The target is a type II toxin-antitoxin system VapC family toxin from an unclassified Nostoc.

Target sequence: MIVDPLNDILLSPASYWEIAIKVSIGKYQIPGNFETWMEHQIQVNELEILPIKVAHAAVIVTLPFHHKDPFDRLLVAQALTEKIPIISVDAALDNYPVTRYW

Starting nanobody, numbered sequentially like the target: QVQLVESGGGSVQAGGSLRLSCVASGDTSGILFMGWFRQAPGKEREGVAALNVGLGITYYADSVKGRFTVSLDNAKNTVYLQMNSLKPEDTALYYCAALVNTGSNPKDRDFEDYWGQGTQVTVSA

Structure prediction before any mutation:
Amino acid sequence: MIVDPLNDILLSPASYWEIAIKVSIGKYQIPGNFETWMEHQIQVNELEILPIKVAHAAVIVTLPFHHKDPFDRLLVAQALTEKIPIISVDAALDNYPVTRYW
Amino acid sequence: QVQLVESGGGSVQAGGSLRLSCVASGDTSGILFMGWFRQAPGKEREGVAALNVGLGITYYADSVKGRFTVSLDNAKNTVYLQMNSLKPEDTALYYCAALVNTGSNPKDRDFEDYWGQGTQVTVSA
Repeated sequence: MIVDPLNDILLSPASYWEIAIKVSIGKYQIPGNFETWMEHQIQVNELEILPIKVAHAAVIVTLPFHHKDPFDRLLVAQALTEKIPIISVDAALDNYPVTRYW
Repeated sequence: QVQLVESGGGSVQAGGSLRLSCVASGDTSGILFMGWFRQAPGKEREGVAALNVGLGITYYADSVKGRFTVSLDNAKNTVYLQMNSLKPEDTALYYCAALVNTGSNPKDRDFEDYWGQGTQVTVSA
């Protein structure tokens, strides 16, 4: 997840795409329909969607491989481009010039 | 206010397994993430595993991926860490942590982290 330092918690589409993949391959289970469940989680957690822009993807082209997970790499790219912090327990992300909470 | 109580630590031989538990109590409605950190002697505290409480997304340090599993029982407000294939380098004091958004106002980021007292895990060769 990505945090606007002045406002709300932002959710990248990359994150719910990752969840959908994990559900589809049996590595994660959700109650009921994915679309309904996901929309409900966005609403009740008051998440704001941070759309993926070409500028975000462009950062990935030259992003060093301190972390190899494609979903985390996109989150880092968005955080770098937008100049906002990322919430992660993964200290490998500290090798990027991104502010990491936790 | 959130209180976190860990349990399940102990000593095991290399290759063994342990399961840590952490029960959250108090005002748990604002918890965004729950997870596990560890600190070995002479080292900095490092993140081990975490999950997003609302979304269920899990995160792992590379050093434990494939061996450790974090999970949540929402009905019991309990997060677990299943540790398999333990190695001597996993020896550390393990902390349960929660990241809480205490602000309802989006203008100020009001994240507070809460920590347990820690539970020792010792893995002998």

All structures and binding outcomes here come from computation, and none has been measured.

## Design 1

G54V+L55F+I57T+D110N renders the binder more potent in the prediction and becomes the template. In CDR2, L55 meets the target's Q41 and makes a backbone hydrogen bond to Y28, whereas F55 fills a largely hydrophobic pocket formed by M1, L11, I19, W37, M38, Q41 and L47. V54 rests against the target's M1 and N45, T57 keeps I19 and adds Y28, and N110 in CDR3 only grazes N7. Burying the ring is a plausible source of the gain, but the four mutations are not separated.

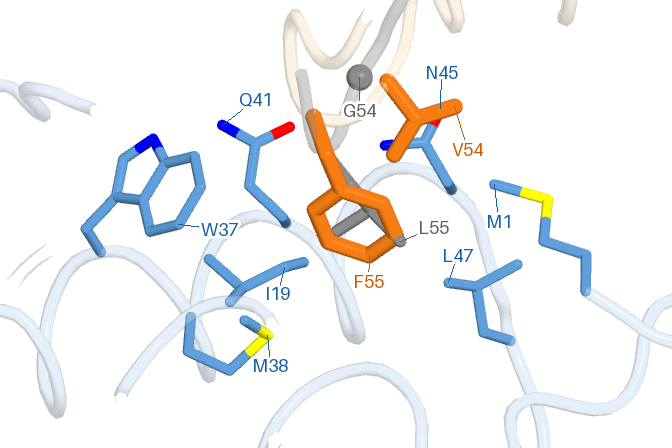
L55F and G54V near the target's M1, I19, W37, M38 and Q41, with old side chains gray, new ones orange and target residues blue. The close-ups each come from a single predicted structure, whose polar contacts are dashed; only those that persist from model to model count as bonds in the text.

## Design 2

Calculations indicate that N52M+A98I+L99W+E112W strongly disfavors complex formation. No reliable binding mode emerges, so there are no new contacts to inspect. In the template, CDR3 residue L99 lies against the target's I87 and W102, while the other three positions contribute little direct contact. Tryptophan may crowd that spot, although any of the mutations could be responsible.

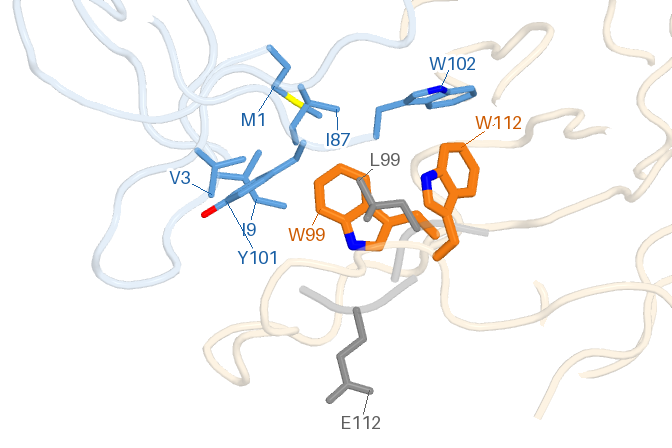
L99W and E112W, shown with the target's I87, Y101 and W102.

## Design 3

Introducing L32N+N52D+T58W+F111I is expected to lower binding. The contacts hardly explain why: N32 still meets the target's I9, D52 remains marginal, W58 finds no partner, and I111 keeps V3, I9 and Y101 while adding N7. Putting a polar amide against the target's hydrophobic I9 is one possible cost.

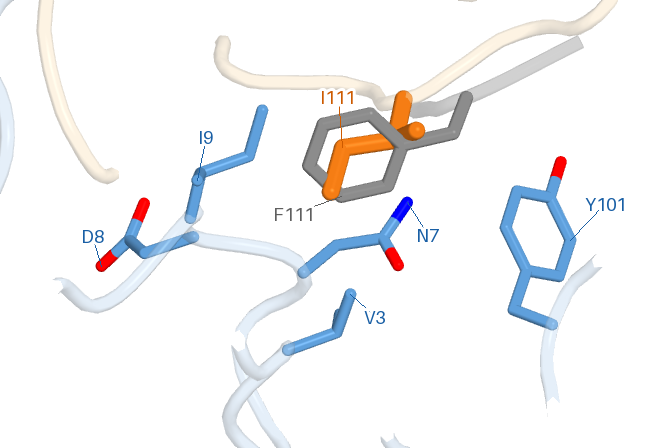
F111I beside the target's V3, N7, I9 and Y101.

## Design 4

Taken alone, the F55Y variant is predicted to bind far less tightly than the template. Tyrosine retains the target's L11, I19, M38 and L47 and makes a backbone hydrogen bond to Y28, but loses M1, W37 and Q41. The only chemical difference is a hydroxyl, which suggests that the pocket lacks either the room or a polar partner for it.

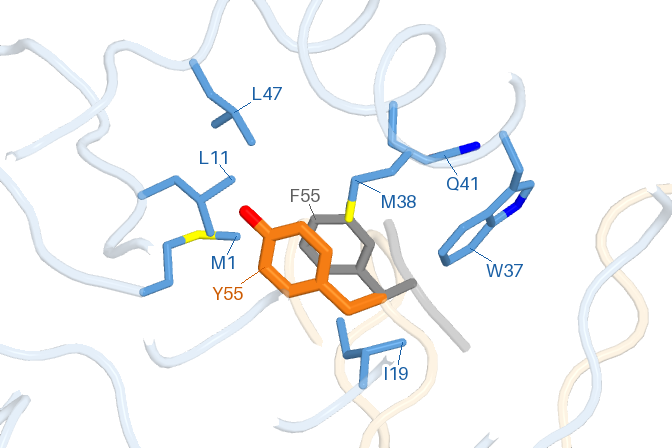
F55Y among the target's L11, I19, W37, M38, Q41 and L47.

## Design 5

The R109S+D113M variant shows better modelled binding and takes over as the template. In CDR3, R109 has no lasting contact, while S109 reaches the target's N7. M113 settles against the target's W102, which aspartate only brushes, and methionine is chemically the better neighbor for an indole ring. Elsewhere, the binder's F33, A50 and F111 gain contacts, V54 and F55 lose the target's M1, and A97 loses W102. Neither mutation can be credited separately.

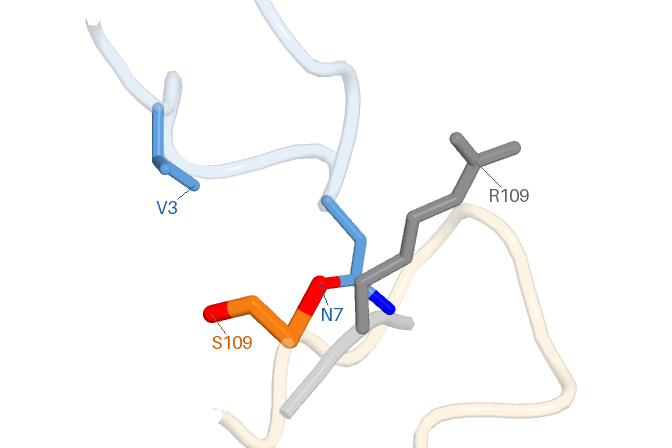
R109S near the target's V3 and N7, with the old binder laid onto the new pose.

## Design 6

F111V makes the binder more potent in the model and is carried into the template. Valine keeps the target's V3 and Y101 but gives up I87. In CDR2, V54 and F55 regain the target's M1, while T57 loses I19. A compact hydrophobic side chain in CDR3 may let the whole binder seat more comfortably, even though it touches less itself.

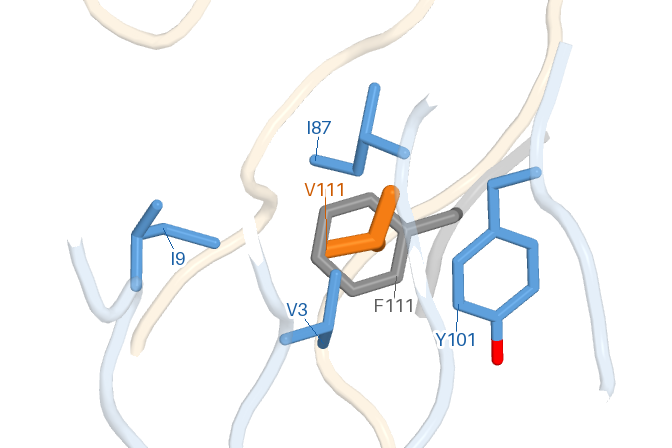
F111V with the target's V3, I9, I87 and Y101.

## Design 7

Calculations indicate that G30S+F33Y+V54I+P106Y is roughly neutral toward complex formation, so the template stays. In CDR1, Y33 covers the target's I87, V89 and W102 just as phenylalanine does. I54 adds L47 to the M1 and N45 contacts, and neither S30 nor Y106 engages the target. These positions appear to allow some latitude, unless opposing effects cancel.

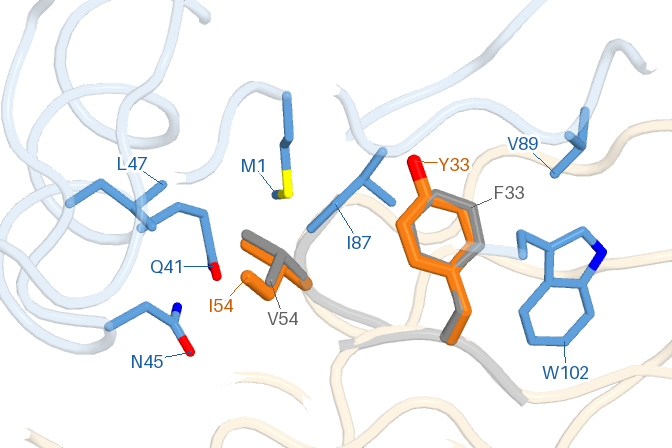
F33Y and V54I with the target's M1, N45, L47, I87, V89 and W102.

## Design 8

Introducing V111S is predicted to lower binding sharply. Serine still touches the target's Y101 but loses V3, and the binder's F55 loses M1. Small size is evidently not enough at position 111: it seems to need nonpolar bulk against the strand carrying the target's V3.

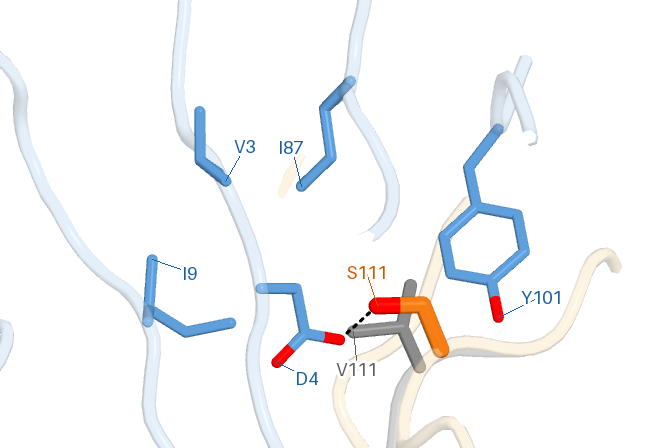
V111S beside the target's V3, I9, I87 and Y101.

## Design 9

On its own, N101T is expected to bind about as tightly as the template and is not adopted. Both asparagine and threonine at this CDR3 position lie against the target's I9. The binder's N110 gains a hydrogen bond to the backbone of the target's D8, with no evident net benefit.

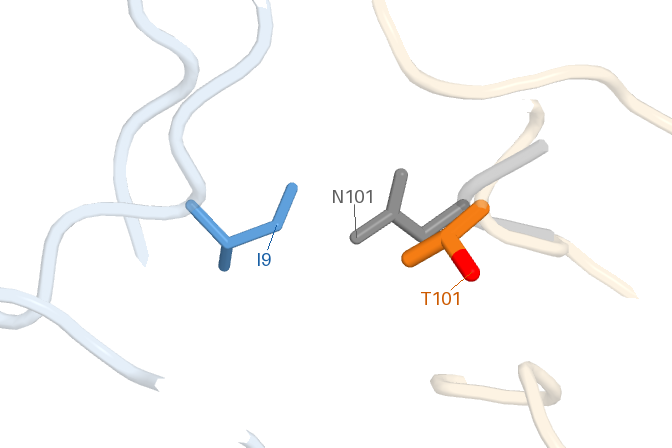
N101T next to the target's I9.

## Design 10

The L32D+G56N+Y59N+V111L variant shows much poorer predicted binding. D32 and N59 largely withdraw from the target's I9 and V89, N56 finds no contact, and L111 keeps V3 but loses Y101. Other hydrophobic contacts disappear too, and the binder's D62 comes close to the target's like-charged D90. Placing charged or polar groups against nonpolar surface probably contributes, and a new backbone hydrogen bond from the binder's A49 to the target's W102 does not make up the loss.

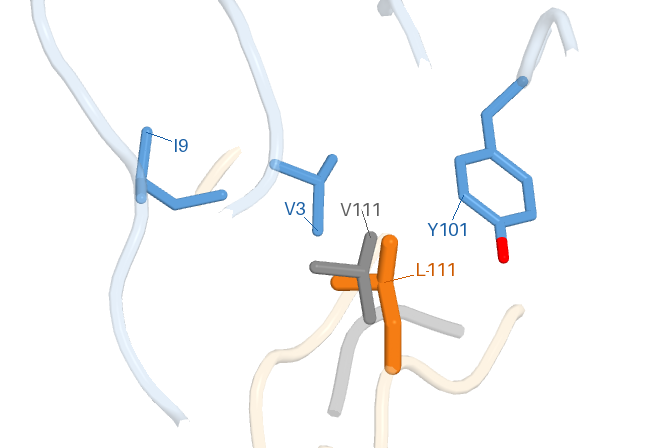
V111L with the target's V3, I9 and Y101.

## Design 11

L99F renders the binder far less potent in the prediction. Phenylalanine meets the same target residues as leucine, namely I87, Y101 and W102, so its own contacts do not explain the drop. The binder's A50 gains the target's V89, but V111 loses V3. The rigid ring may be pushing that part of CDR3 out of place.

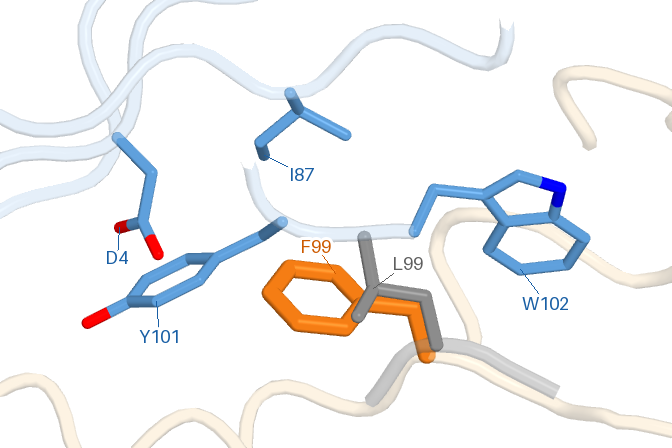
L99F against the target's I87, Y101 and W102.

## Design 12

Calculations indicate that F55L+V111L disfavors complex formation. L55 keeps the target's I19 and the backbone hydrogen bond to Y28, which F55 also makes in this template, but gives up M1, L11, W37, M38 and Q41. L111 holds V3 and Y101 and adds I87, while the binder's G56 and T57 gain contacts. The underfilled pocket is the likelier cause, though the second mutation may contribute.

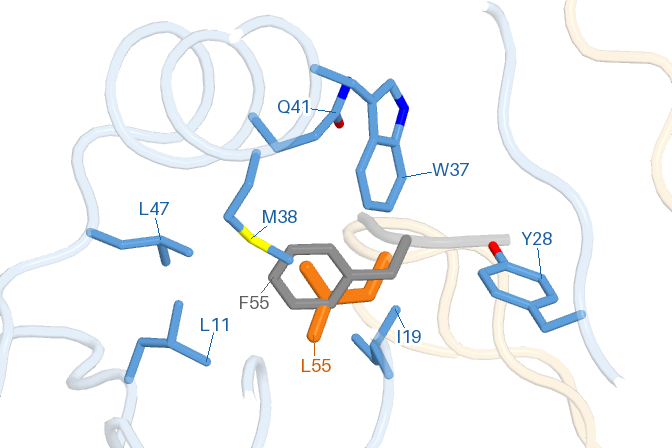
F55L among the target's L11, I19, Y28, W37, M38 and Q41.

## Design 13

Introducing L32M+F33V+Y59S+D108P is expected to reduce binding. V33 keeps only the target's W102, losing I87 and V89, and S59 also all but leaves V89. M32 adds the target's M1 to I9, yet V54 and F55 lose M1, and P108 stays peripheral. Removing two aromatic rings probably leaves the surface around the target's V89 poorly covered.

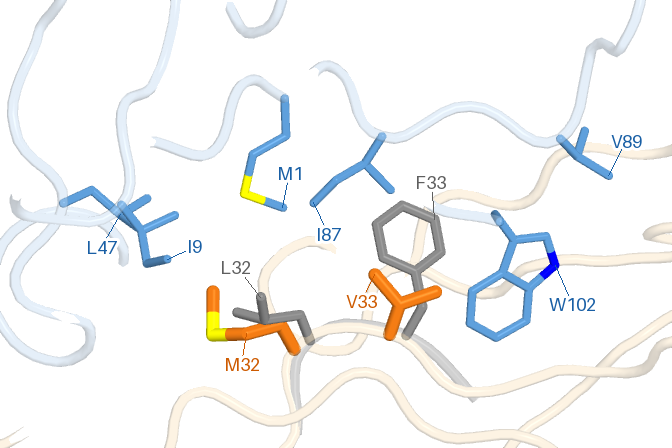
F33V and L32M with the target's M1, I9, I87, V89 and W102.

## Design 14

By itself, G35M is predicted to bind much less tightly than the template, and no dependable complex is obtained. The binder's G35 lies just at the edge of contact with the target's W102. Having no side chain there may leave room for the indole, or methionine may disturb the nanobody's own packing.

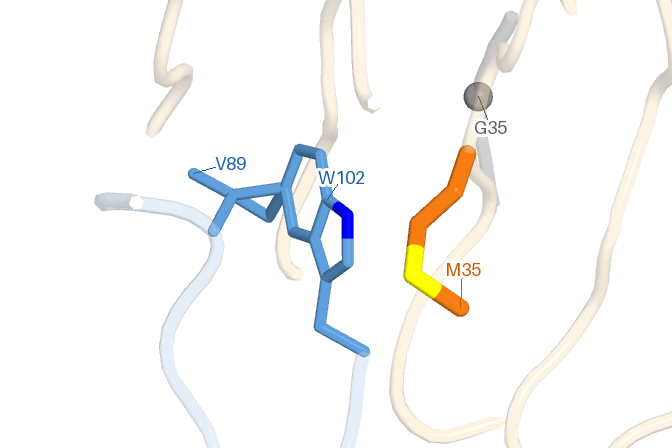
G35M near the target's V89 and W102.

## Design 15

The F55L+S109Y variant shows far poorer computed binding. Leucine again vacates most of the pocket, keeping only the target's I19 and the backbone bond to Y28. In this template S109 hydrogen-bonds to the target's Y101, and Y109 trades that bond for contacts with D4, N7 and D8. The drop exceeds that of F55L+V111L, which hints that serine is useful at 109, although the comparison is indirect.

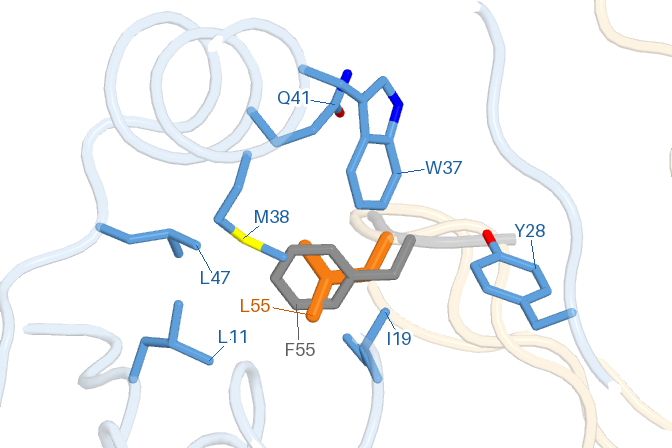
F55L shown with the target's L11, I19, Y28, W37, M38 and L47.

## Design 16

G35V+G56D+A98R+L99F leaves the binder far less potent in the model, with no credible docked arrangement. It includes L99F, already unfavorable alone, and again adds a side chain at 35. It also puts charges at 56 and 98, which in the template lie at the fringes of the target's Y28 and W102, respectively. Their individual effects cannot be resolved.

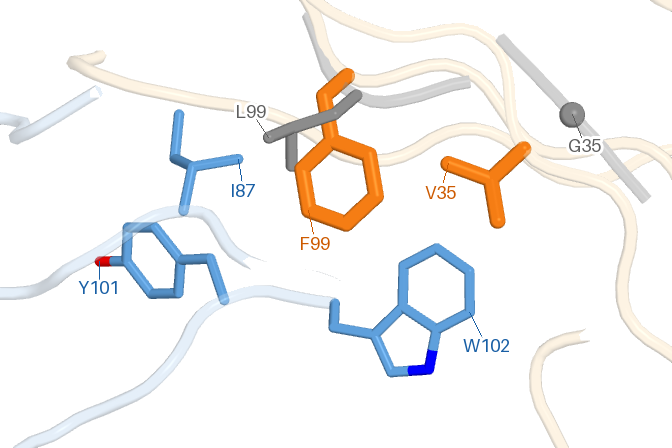
L99F and G35V with the target's I87, Y101 and W102.

## The resulting binder

Design 6 is the best overall, carrying G54V+L55F+I57T+R109S+D110N+F111V+D113M. It is predicted to bind far better than the starting nanobody, and its interface is modelled with confidence.

Final sequence: QVQLVESGGGSVQAGGSLRLSCVASGDTSGILFMGWFRQAPGKEREGVAALNVVFGTTYYADSVKGRFTVSLDNAKNTVYLQMNSLKPEDTALYYCAALVNTGSNPKDSNVEMYWGQGTQVTVSA

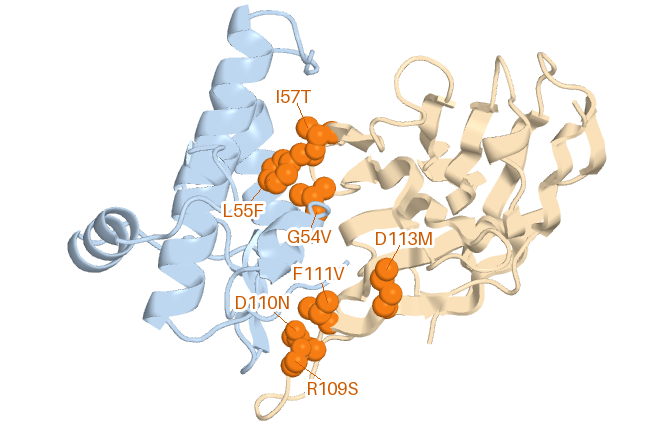
The whole final complex, with the target pale blue, the binder pale orange and side chains that differ from the start as orange spheres.

## What the target wants

The predictions favor hydrophobic side chains of well-matched size at two main areas. The first is the pocket formed by the target's M1, L11 and helical I19, W37, M38 and Q41. It prefers phenylalanine at binder position 55, flanked by valine or isoleucine at 54 and threonine at 57.

The second runs from the target's V3 across I87, V89, Y101 and W102. Here the predictions favor an aromatic ring at binder position 33, leucine at 99, compact valine at 111 and glycine at 35 beside the target's W102. Tyrosine at 59, methionine at 113, serine at 109 and leucine at 32, which covers the target's I9, are also worth keeping, though their support comes only from combined mutations.

The clearest things to avoid, each predicted to be very costly alone, are tyrosine at 55, serine at 111, phenylalanine at 99 and methionine at 35. Designs with polar replacements at 32 or 59 also fare worse. Binder positions 30, 101 and 106 appear more forgiving, but the changes tried there bring no predicted gain.